Designing a minibinder against a NIPSNAP family protein

The target is a NIPSNAP family protein from Alphaproteobacteria: MSIYEFAELQAHTSAAPTASAKLERYLKSDSNRGSVIGCWISEIGALNRIALLRRYDDPQDHETERRQLMTGSDPFACGVHLKSMSLDRCVSFPGVPEPELGRFGPFYEIRTYEMETGGLAPTLATWEQAIPVRRRRSHLVTVLHTVEGTPRMVSIWPYASIEDRQTIRAQAIADGVWPPKDSHKHLKTEMLSTIYLPTDYSPLQ

The starting binder has 78 residues: SREADMKALMKKLQKALVKRLKAQGQPKFIIEMAASEKGEQLVRSLLQSKPEIDLGKVSPEQFQTLLDQFQDKILNFF

Predicted complex (target, then binder):
């Protein structure tokens, strides 16, 4: 089972493009120990944010790099441009395949939820049943949950347009395919939905 | 008090939204979510984000705007 890191880099106002350019150089250097799945800059929602998803085949590489990023003075080579940084160690939901790279965007909706205490297990169970049907309606990059710290989940959904997002979601709800039954009971109110656009160097476009 | 006014308004908004969702033919689980404790939490969060509104003197126009926003929170939660 692959280990993922979902990183959220909150840039200072107007600094995200500059931060992203420096992040690209970091990701292409030997300092990056992970495989980049996607990198995005927020467009609608929580602005000035860079989202980065990486996969690690070796947990030791993740632990080593995470320590260096947390204790270094200029994480990702763009730290001077960041107001905050979070690095979440994650695994995929059961039955969710490895992310398929390619052109599924350009609009990527990234949704994050905090879990109610004890809510992760029932969520994994109901989402395992719902995701196979839902992902046939539109592509799913992945659904992840944290394995340490605050219990959270992250889902990443590409769309060709904002109109497609509205239409697809409305139809899935009307057909009873979405949301997974009873899932509202296990997720805290503090959810975030942000539309991201991939950076030019992102493997997911 | 503001808390008492908030609780009264929340109850009115939840009842009104359930009625609206039924009239729109929304799925049962959407209606159940609006009526549930999660729905109560979402409408409370909405009202807490609007300190400028006098919760004891909500006009019919303001009520409809709040109802629209509450519905959006329900439908967009997932």
């Amino acid at each position: 089972m692959s280990i993922y890191e979902f990183a959220e880099l909150q840039a200072h106002t107007s600094a995200a493009p500059t931060a992203s350019a420096k992040l690209e150089r970091y990701l292409k250097s030997d300092s990056n120990r992970g495989s980049v799945i996607g990198c995005w800059i927020s467009e609608i929602g929580a602005l000035n944010r860079i989202a980065l998803l990486r996969r690690y085949d070796d947990p030791q590489d993740h632990e080593t790099e995470r320590r260096q990023l947390m204790t270094g003075s200029d994480p990702f080579a763009c730290g001077v441009h960041l107001k905050s940084m979070s690095l979440d160690r994650c695994v995929s939901f059961p039955g969710v395949p490895e992310p398929e790279l390619g052109r599924f965007g350009p609009f990527y909706e990234i949704r994050t939820y905090e879990m109610e205490t004890g809510g992760l297990a029932p969520t994994l169970a109901t989402w395992e049943q719902a995701i196979p049907v839902r992902r046939r309606r539109s592509h799913l990059v992945t659904v992840l949950h944290t394995v340490e710290g605050t219990p959270r989940m992250v889902s990443i959904w590409p769309y060709a347009s904002i109109e497609d997002r509205q239409t697809i979601r409305a139809q899935a709800i009307a057909d009873g395919v979405w949301p997974p039954k009873d899932s509202h009971k296990h997720l805290k109110t503090e959810m975030l939905s942000t539309i991201y656009l991939p950076t030019d160097y992102s493997p997911l476009q | 008090s503001r808390e008492a006014d908030m609780k009264a308004l929340m109850k009115k908004l939840q009842k009104a939204l359930v009625k609206r969702l039924k009239a729109q033919g929304q799925p049962k689980f959407i209606i159940e979510m609006a009526a549930s404790e999660k729905g109560e939490q979402l409408v409370r969060s909405l009202l807490q984000s609007k300190p400028e509104i006098d919760l004891g003197k909500v006009s019919p126009e303001q009520f409809q705007t709040l109802l629209d926003q509450f519905q959006d929170k329900i439908l967009n939660f997932f």

The site combines hydrophobic target residues, including Trp127, Ile173, Trp178, Pro179 and Leu187, with charged ones such as Arg111, Glu116, Arg165 and Arg169. The binder meets it with its last three residues, Asn76, Phe77 and Phe78, and with several between Pro27 and Leu42. Every residue numbered above 78 belongs to the target, and all mutations are in the binder.

All structures and binding outcomes here are computed predictions, with no measurements behind them. Each variant is made from the current lead, initially the starting binder, and is carried forward only if it improves on it.

If Ser36→Trp/Asn76→Leu/Phe78→Val were the only differences from the current lead, would binding remain the same?

Prediction: No, it would decrease. The variant has no reliable modelled placement. Leucine cannot keep Asn76's side-chain hydrogen bond to target Arg165, and valine offers less surface to the pocket around Phe78. Either may matter, as may the added bulk at 36.

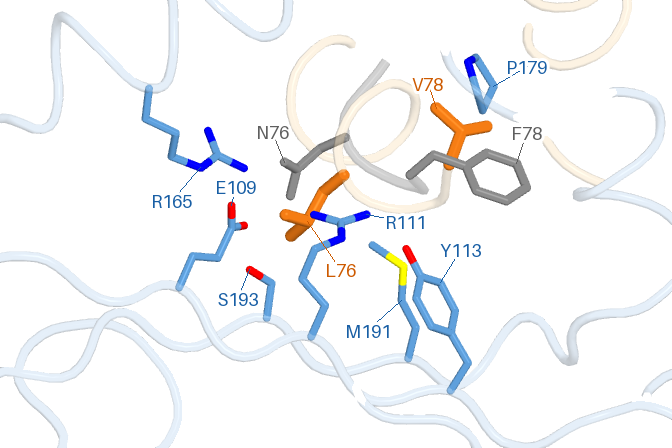
Phe78→Val and Asn76→Leu, with old side chains gray and new ones orange, near target Arg111, Arg165 and Pro179 in blue. Only one of the repeated predictions is pictured each time, with dashes for its possible hydrogen bonds; some don't hold up in repeat predictions, and the text doesn't count them.

Does the Gln41→Lys/Leu75→Met/Phe78→Gln variant bind the target more tightly than the current lead?

Prediction: No; binding is weaker. How it would sit is uncertain. Gln41's hydrogen bond to target Thr189 is at risk, and polar glutamine may suit Trp127 and Leu187 poorly, but the effects cannot be separated.

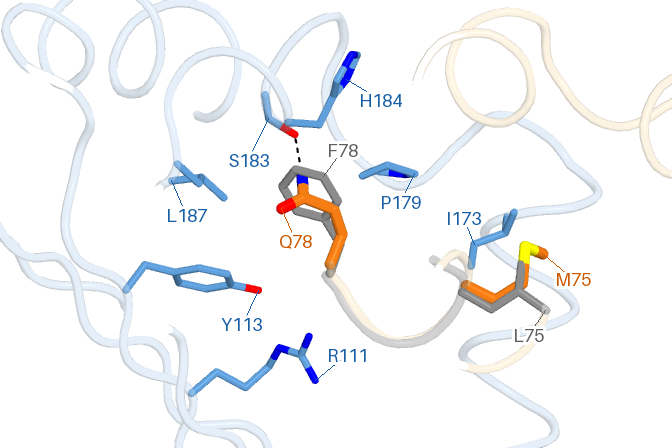
Phe78→Gln and Leu75→Met near target Ile173, Pro179 and Leu187.

True or false: with Phe29→Arg/Met33→Leu/Phe78→Asn, the binder no longer binds as well as the current lead.

Prediction: False; it binds about as well. Asn78 gives up most of phenylalanine's packing but keeps the backbone hydrogen bonds and adds a bond to target Ser183. Arg29 bonds to the backbone of Pro179, while Leu33 rests on His184 as methionine does. The new polar contacts may offset the lost packing.

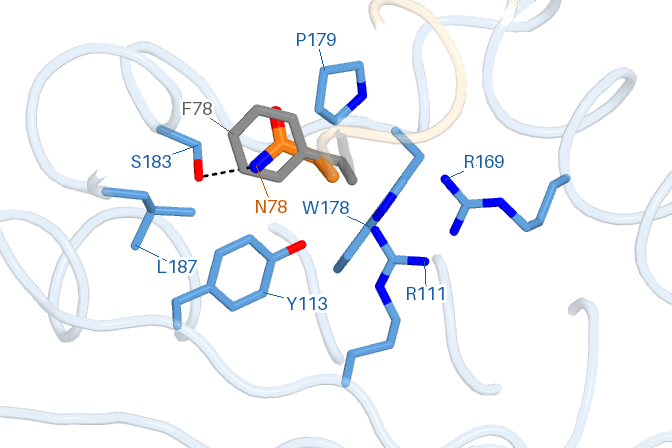
Phe78→Asn among target Arg169, Trp178, Pro179 and Ser183.

If Lys38→Asn were the only difference from the current lead, would binding remain the same?

Prediction: No, it would decrease. Lys38 forms a salt bridge with target Glu116, lies against His184 and hydrogen-bonds to the backbone of Leu187. The variant yields no dependable complex, plausibly because asparagine lacks both the charge and the reach for these contacts.

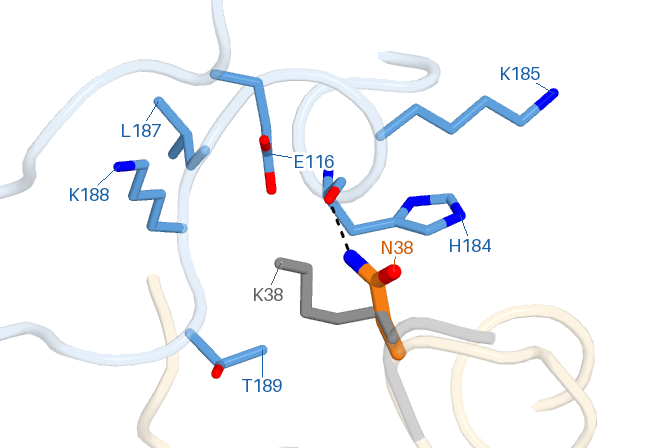
Lys38→Asn near target Glu116, His184 and Leu187.

Does the Val43→Leu/Gln62→Lys/Phe78→Asn variant bind more tightly than the current lead?

Prediction: No, binding is essentially unchanged. Positions 43 and 62 make no lasting target contact before or after. Asn78 again trades broad packing for a hydrogen bond to target Ser183, suggesting that the pocket tolerates a small polar residue that finds a partner.

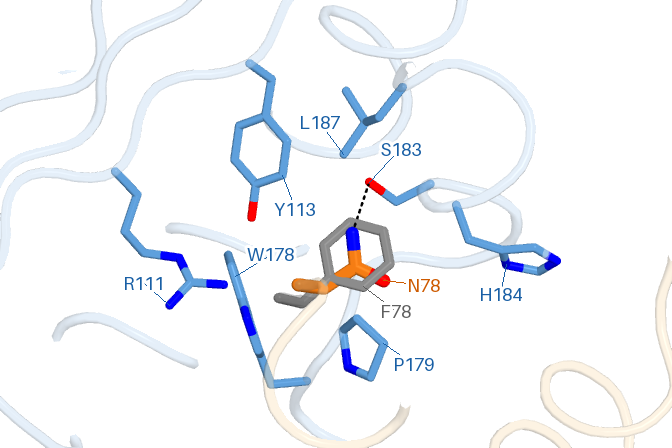
Phe78→Asn beside target Pro179, Ser183 and His184.

If Asn76→Gln were the only change to the current lead, would binding remain the same?

Prediction: No, it would decrease. Asn76 bonds to target Arg111 through its backbone and Arg165 through its side chain. Glutamine keeps the amide, yet the binder cannot be placed with confidence, so one extra methylene may be enough to upset the geometry.

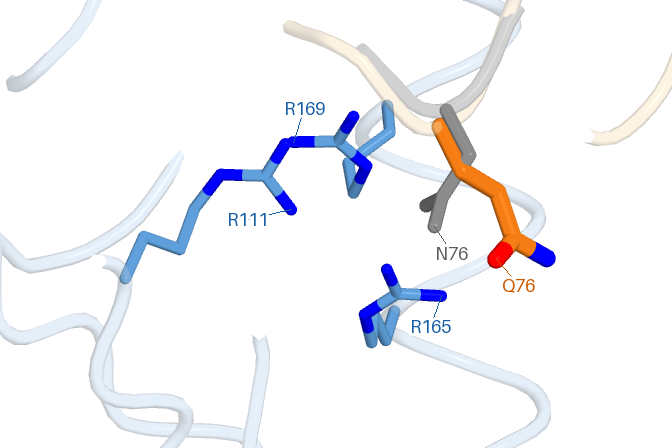
Asn76→Gln with target Arg111, Arg165 and Arg169.

Does the Phe78→Ile variant bind more tightly than the current lead?

Prediction: Yes, it binds far more tightly. Isoleucine touches the same target residues as phenylalanine: Trp127, Trp178, Pro179, Ser183, His184 and Leu187. Its backbone bond to Arg111 is lost, while binder Pro27 gains contact with Ala174 and Phe77 with Lys188. The smaller, branched side chain may let the binder seat better, though the contacts alone hardly explain so large a gain. This variant becomes the current lead.

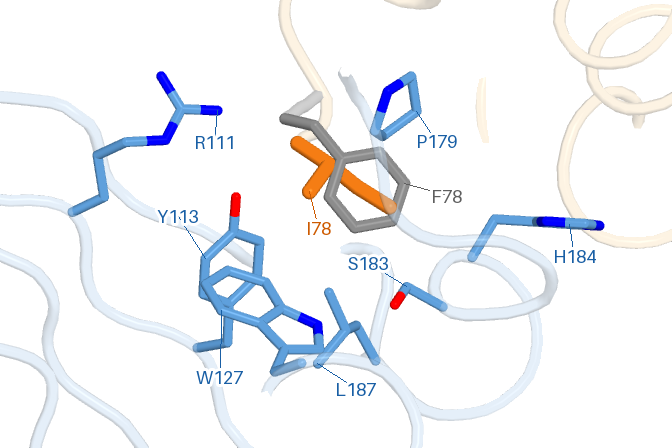
Phe78→Ile among target Trp127, Pro179, His184 and Leu187.

True or false: with Pro27→Asp/Phe29→Trp/Phe77→Tyr, the binder no longer binds as well as the current lead.

Prediction: True, it binds far less well. No convincing arrangement emerges. Aspartate puts a charge where Pro27 meets target Ile173 and Ala174, and tyrosine adds a hydroxyl to a ring lying against Leu187 and Met191. Either could be costly, as could the larger ring at 29.

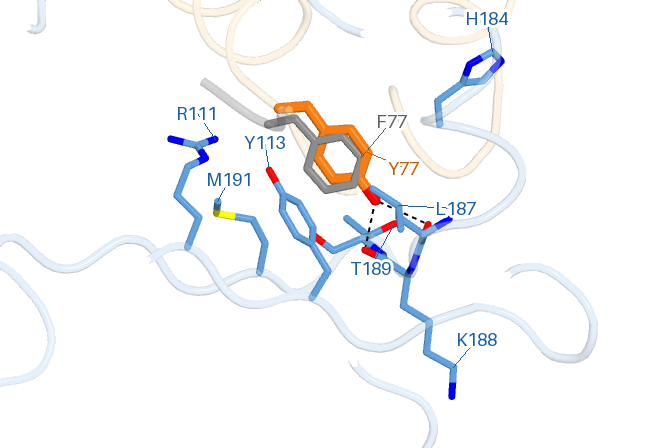
Phe77→Tyr near target Tyr113, Leu187 and Met191.

If Leu75→Glu were the only difference from the current lead, would binding remain the same?

Prediction: No, it would decrease. Both residues make the same backbone hydrogen bond to target Arg169, so the contacts do not explain the loss.

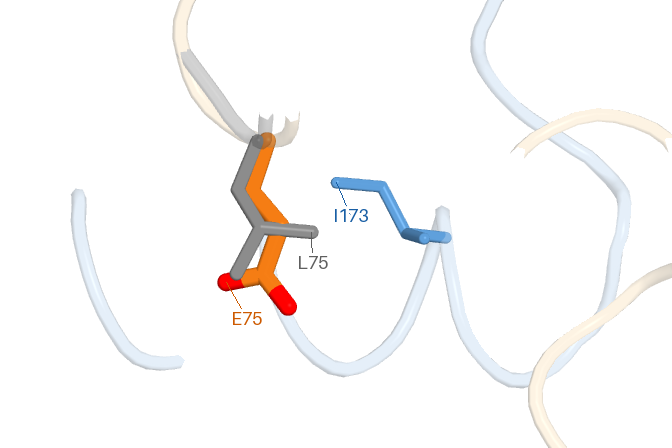
Leu75→Glu beside target Ile173.

Does the Gln26→Glu/Ile30→Tyr/Phe77→Arg variant bind more tightly than the current lead?

Prediction: No; binding is much weaker. Its position on the target is unresolved. Arginine replaces a well-packed ring with a positive charge near target Arg111, and tyrosine may crowd Ile173, which Ile30 rests on and Gln26 only grazes. No single mutation can be blamed.

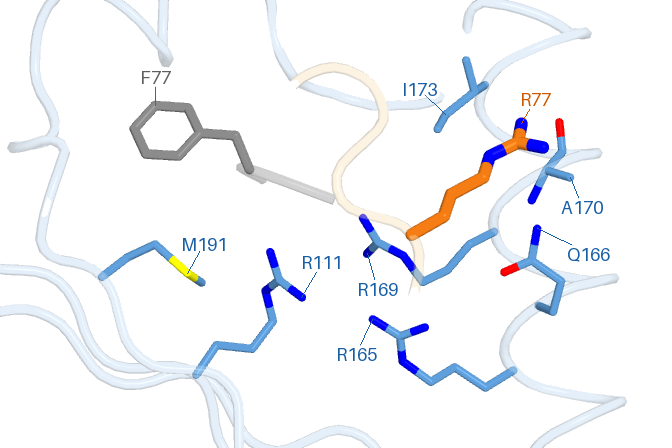
Phe77→Arg, overlaid on the current lead's pose, near target Arg111, Arg165 and Arg169.

True or false: with Phe29→Lys/Gln48→Glu/Gln71→Lys, the binder no longer binds as well as the current lead.

Prediction: False; it binds better now. Phe29 lies against target Pro179, Lys181, Asp182 and His184, whereas Lys29 hydrogen-bonds to the backbone of Gly176 and Pro179. A flexible amine plausibly suits this loop's carbonyls. Positions 48 and 71 have no persistent target contact, but may contribute indirectly. All three mutations are carried forward.

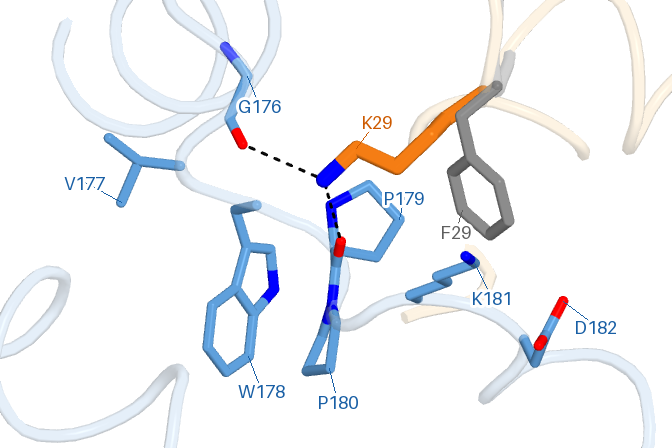
Phe29→Lys beside target residues Gly176 to Asp182.

If Phe77→Val were the only change to the current lead, would binding remain the same?

Prediction: No, it would decrease sharply. Phe77 spans target His184, Leu187, Lys188, Thr189 and Met191. With valine the binder finds no well-defined placement, probably because so short a side chain cannot cover that surface.

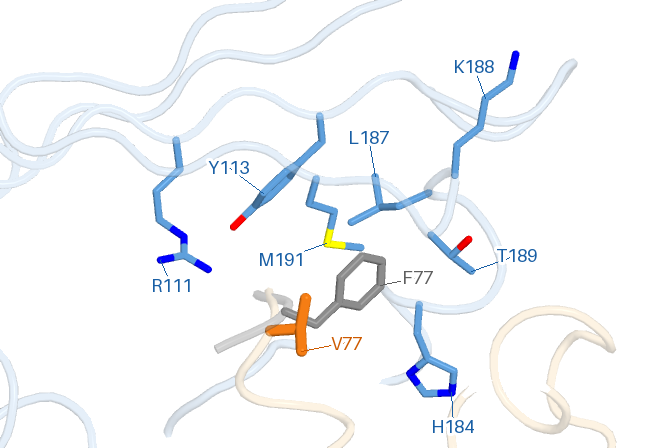
Phe77→Val near target His184, Leu187, Thr189 and Met191.

Does the Ile30→Phe variant bind more tightly than the current lead?

Prediction: No; binding is far weaker. Phenylalanine keeps the contact with target Ile173 and adds Pro179, but binder Pro27 loses its packing against Ala174, and Lys29 against Gly176. Although residues 77 and 78 also gain contacts, the ring may wedge its neighbours away from the target.

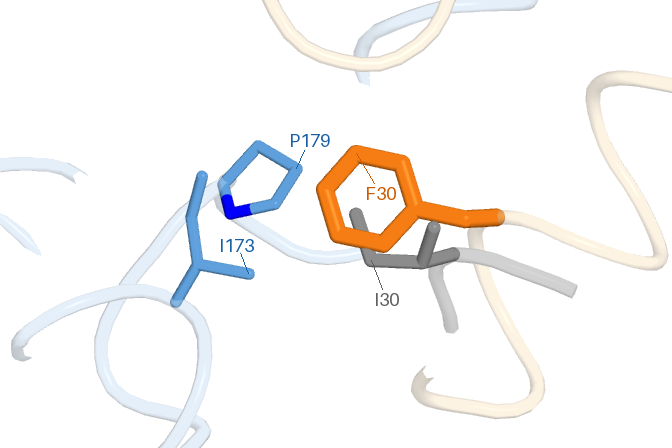
Ile30→Phe with target Ile173 and Pro179.

True or false: with Lys38→Tyr, the binder no longer binds as well as the current lead.

Prediction: True, it binds much less well. Tyrosine lies against target His184, Leu187 and Thr189, but the Glu116 salt bridge and the bond to Leu187's backbone disappear. Binder Phe77 also exchanges Lys188, Thr189 and Met191 for Pro179 and Ser183. Packing appears to be no substitute for lysine's charged tip.

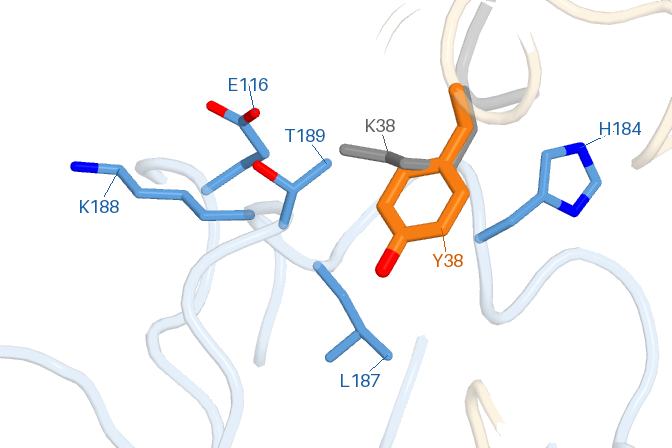
Lys38→Tyr near target Glu116, His184 and Thr189.

If Lys7→Gln/Ser45→Asp/Leu75→Glu were the only differences from the current lead, would binding remain the same?

Prediction: No, it would increase. Glu75 keeps the backbone bond to target Arg169 and now leans on Ile173, while binder Pro27, Lys29 and Met33 gain packing. Position 7 has no lasting contact, and 45 still only brushes Thr189. Since Leu75→Glu alone is unfavourable in an earlier lead, the gain may depend on its companions or on the changed background. All three mutations join the current lead.

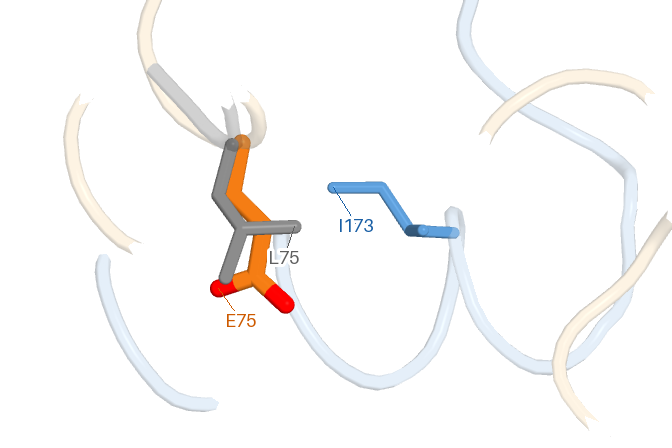
Leu75→Glu next to target Ile173.

Does the Met33→Trp/Asn76→Tyr/Ile78→Phe variant bind more tightly than the current lead?

Prediction: No; binding is far weaker. No trustworthy complex results. The variant reverses the favourable change at 78, removes the amide that bonds to target Arg165, and adds bulk where Met33 meets Pro179 and His184. Each could contribute.

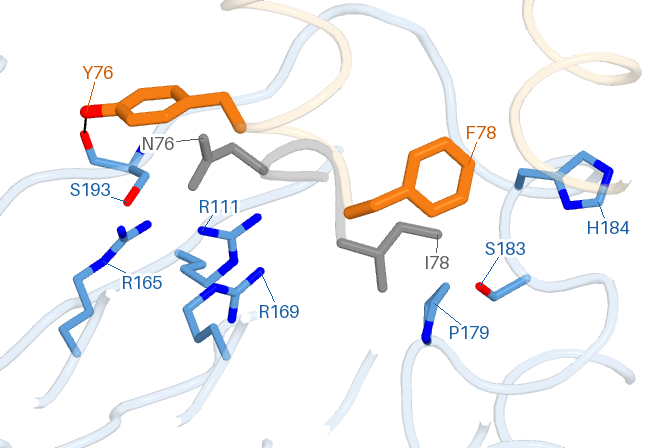
Ile78→Phe and Asn76→Tyr near target Arg111, Arg165 and Pro179.

True or false: with Lys38→Leu/Glu75→Asp/Ile78→Ala, the binder no longer binds as well as the current lead.

Prediction: True, it binds far less well. Leu38 loses the salt bridge to target Glu116 and the bonds to the target backbone, and Ala78 retains packing only with Pro179. Asp75 keeps glutamate's contacts, making the other two mutations the likelier causes.

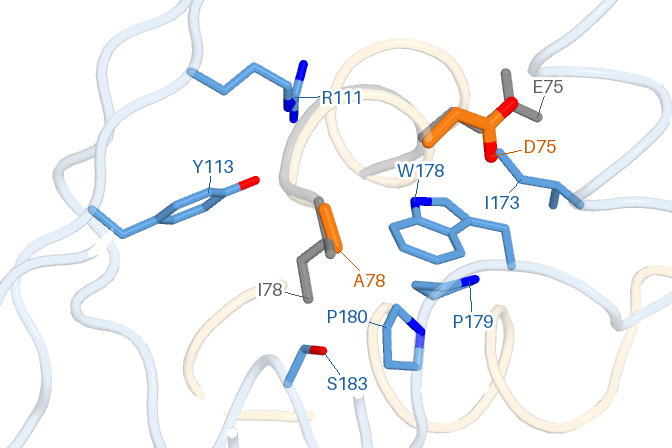
Ile78→Ala and Glu75→Asp near target Tyr113, Ile173, Trp178 and Pro179.

If Pro27→Ile/Phe77→Ile/Ile78→Leu were the only changes to the current lead, would binding remain the same?

Prediction: No, it would fall steeply. All three positions stay nonpolar, yet the binder has no clear modelled fit. Losing the ring at 77 echoes the valine result, though replacing rigid Pro27 beside target Ile173 or changing the branching at 78 may also matter.

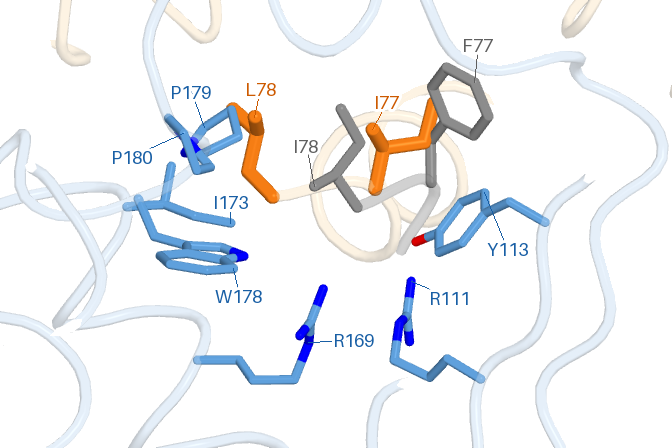
Ile78→Leu and Phe77→Ile, overlaid on the current lead's pose, near target Arg111, Tyr113 and Trp178.

The best design overall carries Lys7→Gln/Phe29→Lys/Ser45→Asp/Gln48→Glu/Gln71→Lys/Leu75→Glu/Phe78→Ile. It has a confidently modelled interface and is predicted to bind far better than the starting binder.

Its sequence is: SREADMQALMKKLQKALVKRLKAQGQPKKIIEMAASEKGEQLVRDLLESKPEIDLGKVSPEQFQTLLDQFKDKIENFI

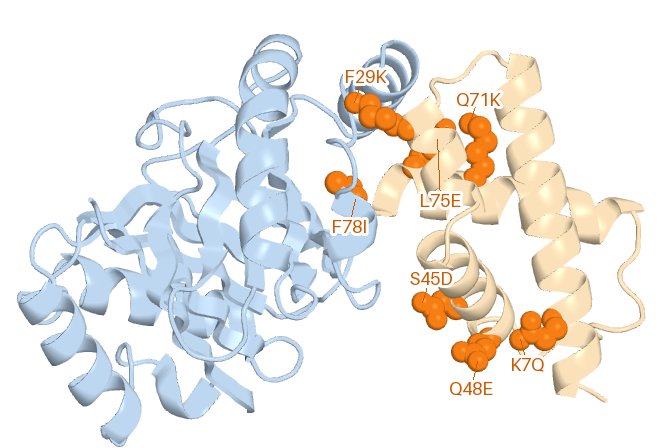
The final complex, with the target pale blue, the binder pale orange and side chains that differ from the start as orange spheres.

The predictions favour a binder anchored by its last three residues and by Lys38. Position 78 does best with isoleucine in the pocket lined by target Trp127, Pro179 and Leu187, while variants with asparagine only match those with phenylalanine. Position 77 favours phenylalanine's broad ring, position 76 asparagine's short amide beside Arg165, and position 38 a long, positive side chain that reaches Glu116 and the nearby backbone.

Around these anchors, the predictions favour isoleucine at 30 against target Ile173 and are consistent with keeping Pro27 and Met33. Lys29 and Glu75 appear in improved designs only alongside other mutations, so neither is a rule. The changes to avoid are removing the charge at 38, lengthening 76, giving up the ring at 77 and placing a bulky aromatic at 30 or 78.